# Reading a FleR minibinder, one substitution at a time

The target was the response regulatory domain of FleR from Pseudomonas aeruginosa: KVLLVEDDRALREALSDTLLLGGHEFVAVDSAEAALPVLAREAFSLVISDVNMPGMDGHQLLGLIRTRYPHLPVLLMTAYGAVDRAVEAMRQGAADYLVKPFEARALLDLVARHA

The starting binder was a 64-residue minibinder: SNNSYRAQRLRKILFNQIMELRRKYFPSSAKSPDYIQLMREVLAKLSEEELERRVARHSEILAQ

Predicted structure:
């Protein structure tokens, strides 16, 4: 089961469509704050989170997940031109990093690899 | 009620909605014949209730 964290409703639905196409079970939430109670309540094999979100951002969420769920892989999604942030995310323990725009196949390949 | 006919209509609507939204965020994959066939197979497995929920969400997102 995949947890998807994305604040933009249209992008969240497009990503959900992509996960559905890949045959993956998932829960989608609109904030990092909404992700925390879901993580406490349900078992997941992968978290996919946007970096740029209001309130708690994806790097902060990554830090919390690494502390509480050290074996739960996290993929971060970020805007084009954020290569230095991708390197820092990997040093902070992200399993991988996607730079927008990315191909749907690239997302599905990473989900299959880490889930 | 005509659940088989209604489900078929909902799959057609949802397919078009997914492809429209997909062109915005994943434009190169929207043209792949493999994704088209896979999408039809995936949608065929969804219940009428799930189809209704997904159509409603996409309609709200795609509304101007």
């Amino acid at each position: 089961k995949v947890l998807l964290v994305e604040d933009d409703r249209a992008l969240r639905e497009a990503l959900s469509d992509t996960l559905l196409l890949g045959g993956h079970e998932f829960v989608a939430v609109d904030s990092a704050e909404a992700a925390l109670p879901v993580l406490a309540r349900e078992a997941f094999s992968l978290v996919i989170s946007d970096v740029n979100m209001p309130g708690m951002d994806g790097h902060q969420l990554l830090g919390l997940i690494r502390t509480r769920y050290p074996h739960l892989p996290v993929l971060l999604m970020t805007a084009y031109g954020a290569v230095d942030r991708a390197v820092e995310a990997m040093r902070q323990g992200a399993a991988d990093y996607l730079v927008k725009p990315f191909e749907a196949r690239a997302l599905l390949d990473l989900v299959a690899r880490h889930a | 009620s005509n659940n088989s006919y209604r489900a078929q209509r909902l799959r057609k609507i949802l397919f078009n909605q997914i492809m429209e939204l997909r062109r915005k965020y994943f434009p190169s994959s929207a043209k792949s014949p493999d994704y088209i066939q896979l999408m039809r197979e995936v949608l065929a497995k969804l219940s009428e209730e799930e189809l209704e929920r997904r159509v409603a969400r996409h309609s709200e997102i795609l509304a101007q």

The site centered on a target helix running from Arg9 to Leu21, which mixed charged residues (Arg9, Glu13, Asp17) with nonpolar ones (Ala10, Leu11, Ala14, Leu20, Leu21). Beside it, a target loop carrying Phe102 and Glu103 led into another helix at Ala104.

All structures and binding changes here came from a model's predictions, not from measurements. Each variant was built on and compared with the working design, the best one up to that point.

## Ser28Glu

Ser28Glu was predicted to be a large improvement. In the binder's second helix, Ser28 had hydrogen-bonded to target Glu103. The glutamate made a backbone hydrogen bond to that residue and also rested against it. Elsewhere, binder Phe26 reached target Leu15, while binder Tyr35 lost target Leu21.

Two glutamates would ordinarily repel, so the benefit may have come from local fit and backbone placement. Glu28 joined the working design.

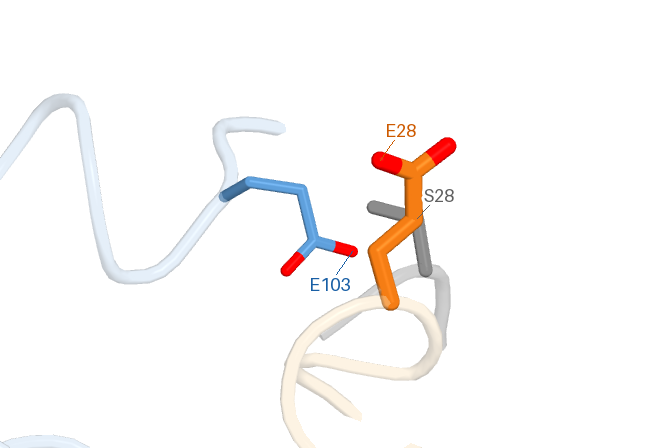
Ser28Glu beside target Glu103, with the old side chain in gray, the new one in orange and the target in blue. Only one of the repeated predictions is pictured each time, with dashes for its possible hydrogen bonds; some don't hold up in repeat predictions, and the text doesn't count them.

## Tyr25Phe

Tyr25Phe left computed binding about level. In the binder's first helix, either ring lay against target Ala10, Leu11 and Ala14, suggesting that this nonpolar patch had little use for the hydroxyl. The working design kept Tyr25.

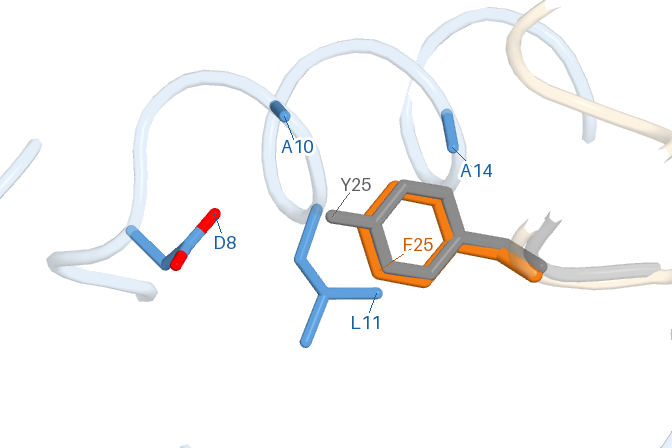
Tyr25Phe with target Asp8, Ala10, Leu11 and Ala14.

## Met39Leu + Arg57Glu

The Met39Leu + Arg57Glu variant was expected to bind much like the working design. Leucine preserved the contact between the binder's third helix and target Leu21. In the fourth helix, Arg57's salt bridge to target Glu13 gave way to two neighboring negative charges. That looked unfavorable, and the contacts did not explain why it was tolerated. Neither substitution was kept.

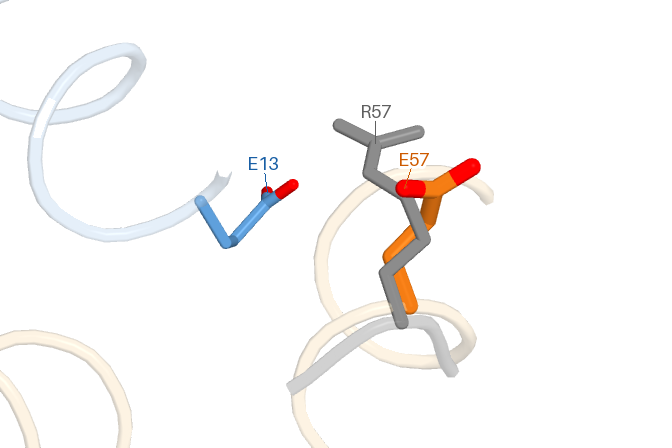
Arg57Glu next to target Glu13.

## Pro27Tyr

With Pro27Tyr in place, predicted binding fell far below that of the working design. Pro27, in the binder's second helix, had only grazed target Glu103. Tyrosine pressed against target Phe102 and Glu103 and formed a backbone-to-backbone hydrogen bond with Phe102.

However, binder Phe26 and Glu28 lost their packing against Glu103, and binder Arg22 lost its hydrogen bond to target Thr18. Proline's rigidity may have held this segment in a useful shape. Pro27 stayed.

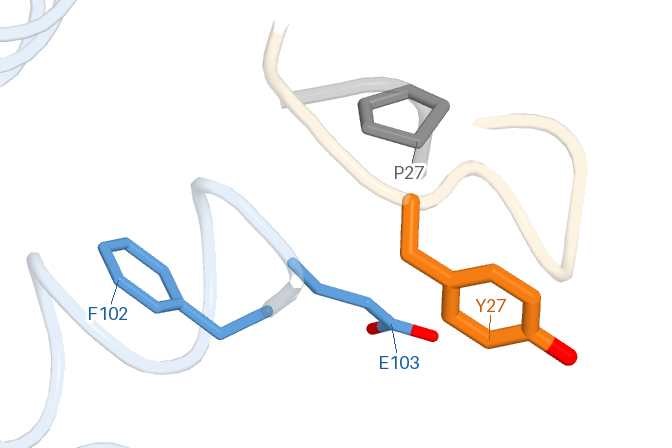
Pro27Tyr near target Phe102 and Glu103, with the old binder laid onto the new pose.

## Arg22Tyr + Tyr25Phe

Arg22Tyr + Tyr25Phe improved modelled engagement with the target. In the binder's first helix, Arg22 had hydrogen-bonded to target Thr18 and leaned on Leu21. Tyr22 kept the hydrogen bond and lay against target Ala104 instead. Phe25 covered the same patch as before, and binder Ser29 gained hydrogen bonds to target Glu103.

Because Tyr25Phe alone had been neutral, Tyr22 was the likelier contributor, perhaps by spanning the two target helices, though the pair may have acted together. Both were carried forward.

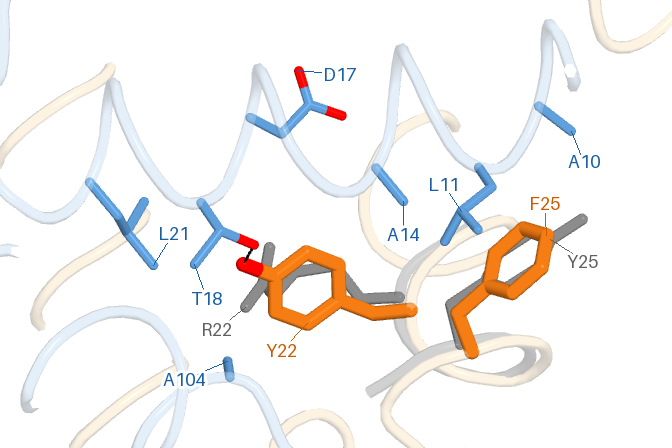
Arg22Tyr + Tyr25Phe among target residues including Ala10, Ala14, Thr18, Leu21 and Ala104.

## Met39Ala + Leu46Met

Met39Ala + Leu46Met was a wash in the predictions. Even the small Ala39 still reached target Leu21. In the loop after the binder's third helix, Met46 only brushed target Leu20, where leucine had packed. A long side chain at position 39 seemed unnecessary, but the working design went unchanged.

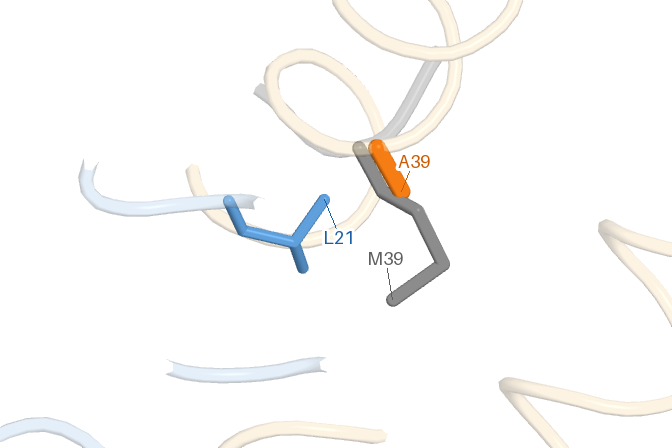
Met39Ala opposite target Leu21.

## Arg57Asn

The computed effect of Arg57Asn was essentially flat. Asparagine replaced the salt bridge to target Glu13 with hydrogen bonds to target Arg9 and Glu13, plausibly an even trade on this polar surface. Arg57 remained.

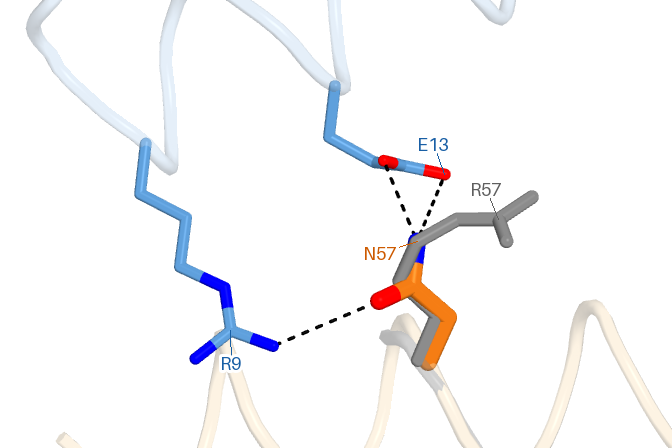
Arg57Asn with target Arg9 and Glu13.

## Lys24Arg + Met39Ala

The Lys24Arg + Met39Ala variant was about equal to the working design in predicted binding. Lys24, in the binder's first helix, had no lasting target contact, and arginine merely skimmed target Ala10. Ala39 again kept the contact with target Leu21. Little changed at the interface, and neither substitution was retained.

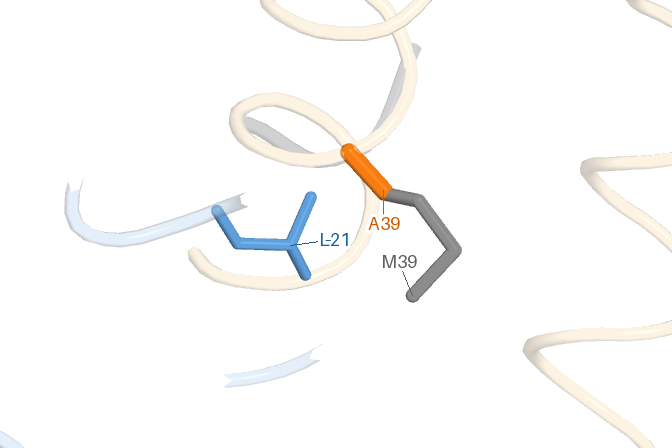
Met39Ala beside target Leu21.

## Phe26Met

With Phe26Met, the modelled binder roughly matched the working design. From a binder loop, Phe26 had touched target Ala14, Phe102, Glu103 and Ala104; methionine held only the last two. New contacts from binder Ser29 and Tyr35 to target Ala104 may have compensated, although other packing was lost too. Phe26 was kept.

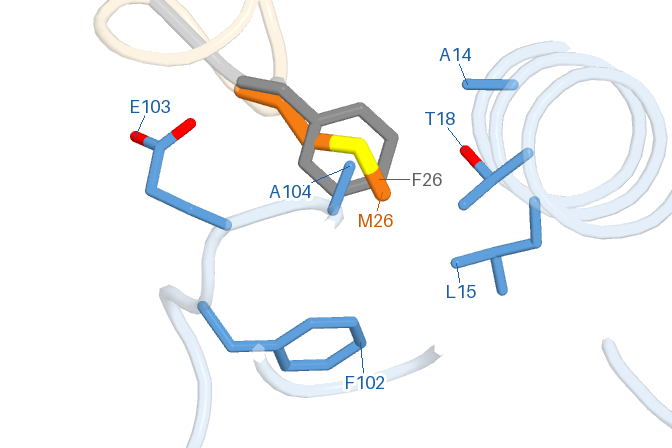
Phe26Met amid target Ala14, Leu15, Thr18, Phe102, Glu103 and Ala104.

## Met39Tyr

Met39Tyr reduced predicted engagement. The tyrosine still met target Leu21, and it added packing against target Asp17 and hydrogen bonds to the backbone of Asp17 and Thr18. Meanwhile, binder Leu46 and Arg54 both lost target Leu20.

Since variants with leucine or alanine here had been tolerated, the bulky ring may have shifted neighboring parts of the interface. Met39 stayed.

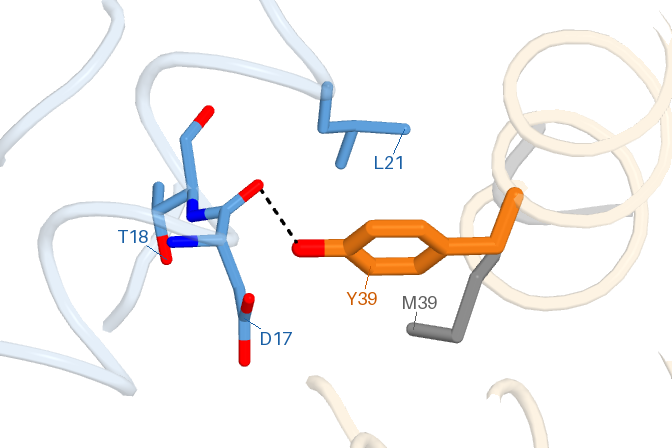
Met39Tyr with target Asp17, Thr18 and Leu21.

## Tyr22Phe + Leu46Met

Tyr22Phe + Leu46Met was predicted to make little difference. Phe22 gave up the hydrogen bond to target Thr18 and the contact with Ala104, settling against target Asp17 and Thr18 instead. Met46 sat against target Leu20, as leucine had. The hydroxyl at position 22 thus appeared dispensable. Neither substitution was adopted from this variant.

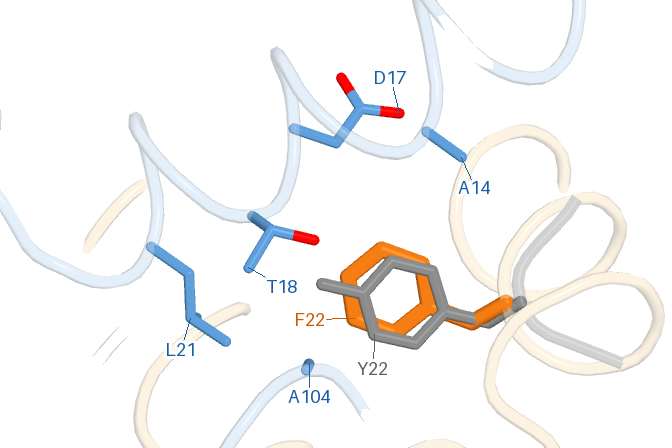
Tyr22Phe near target Ala14, Asp17, Thr18, Leu21 and Ala104.

## Glu28Trp + Arg57His

Glu28Trp + Arg57His was strongly negative for computed binding. Trp28 kept the same kinds of contact with target Glu103, while His57 exchanged the salt bridge to target Glu13 for a hydrogen bond. Binder Tyr22, Tyr35 and Leu46 lost their packing against target Ala104, Arg105 and Leu20, respectively.

Position 57 had tolerated other changes, which cast suspicion on the large tryptophan, but neither substitution was tested alone. Both were dropped.

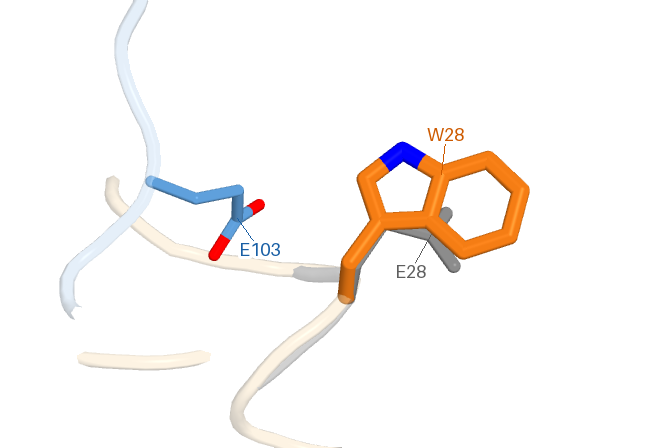
Glu28Trp beside target Glu103.

## Tyr35Met + Leu46Met

The Tyr35Met + Leu46Met variant was predicted to bind slightly more strongly than the working design. In the binder's third helix, Tyr35 had rested on target Arg105, whereas methionine made only glancing contact with target Leu21, Ala104, Arg105 and Leu108. Met46 maintained the contact with target Leu20, though binder Val42 lost its own.

Binder Ser29 gained a hydrogen bond to the backbone of target Ala104, but that bond had also appeared in variants that brought no gain. The contacts left the small benefit unexplained. Both substitutions entered the working design.

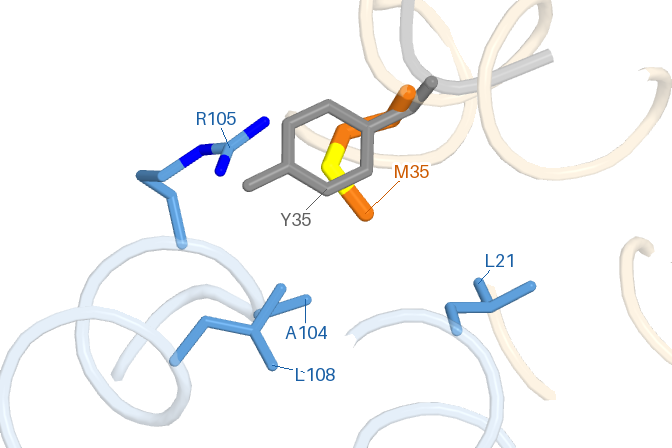
Tyr35Met among target Leu21, Ala104, Arg105 and Leu108.

## Ser29His + Met35Gln

With Ser29His + Met35Gln, the modelled binder underperformed the working design by a wide margin. Ser29, in the binder's second helix, had hydrogen-bonded to both target Glu103 and the backbone of Ala104. Histidine retained only the backbone hydrogen bond to Glu103 and leaned against Ala104. Gln35 found no stable partner on the target, and binder Leu38 lost target Leu21.

Losing serine's compact hydrogen-bond network was a plausible cause, although the two substitutions were not separated. Neither was kept.

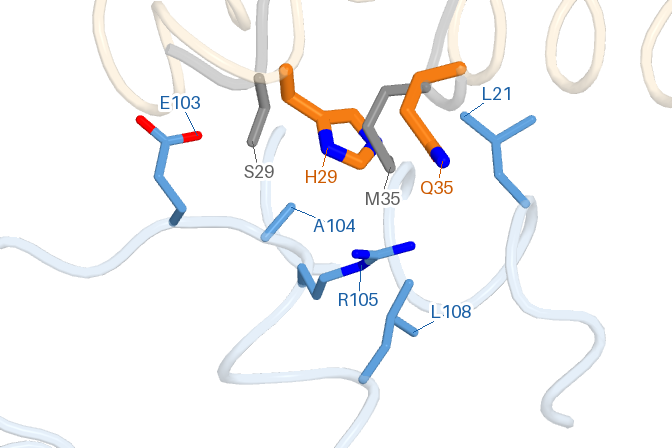
Ser29His + Met35Gln with target Leu21, Glu103, Ala104, Arg105 and Leu108.

## Arg22Tyr + Tyr25Phe + Ser28Glu + Tyr35Met + Leu46Met

The best design overall carried these five substitutions: SNNSYRAQRLRKILFNQIMELYRKFFPESAKSPDMIQLMREVLAKMSEEELERRVARHSEILAQ

It was predicted to bind far better than the starting design, and its interface was modelled with confidence.

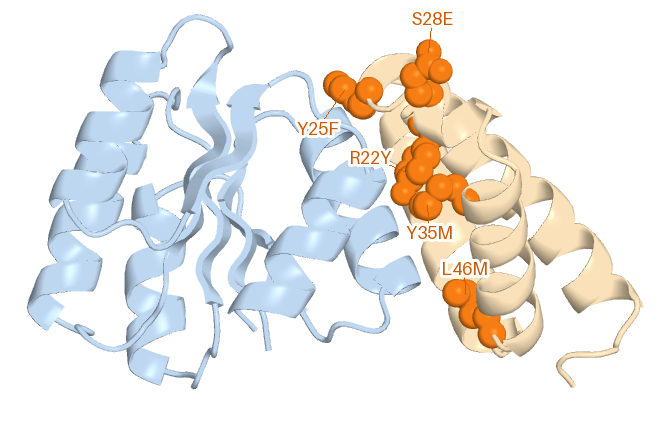
The final complex, with the target in pale blue, the binder in pale orange and side chains that differ from the start as orange spheres.

## What FleR wants from a binder

The predictions favored a precise fit around target Glu103 and Ala104, with proline at binder position 27, glutamate at 28 and a small, hydrogen-bonding serine at 29. Every large setback included an aromatic side chain at one of these positions, which argued for avoiding such bulk there, though only Pro27Tyr was tested alone.

Along the target's Arg9 to Leu21 helix, the favored binder had aromatic rings at 22 and 25, with hydroxyls apparently optional, supported by nonpolar Ile18 and Leu21 and by phenylalanine or methionine at 26. Nonpolar binder residues at 38, 39, 42 and 46 covered target Leu20 and Leu21. Position 39 accepted alanine, leucine or methionine but fared worse with tyrosine, and methionines at 35 and 46 together offered a slight edge.

The binder's fourth helix met target Arg9, Glu13 and Asp17 through Arg57, His58, Glu60 and Ile61, although the salt bridge at 57 seemed replaceable. Throughout, the predictions favored preserving the fit across the whole site over adding contacts at a single residue.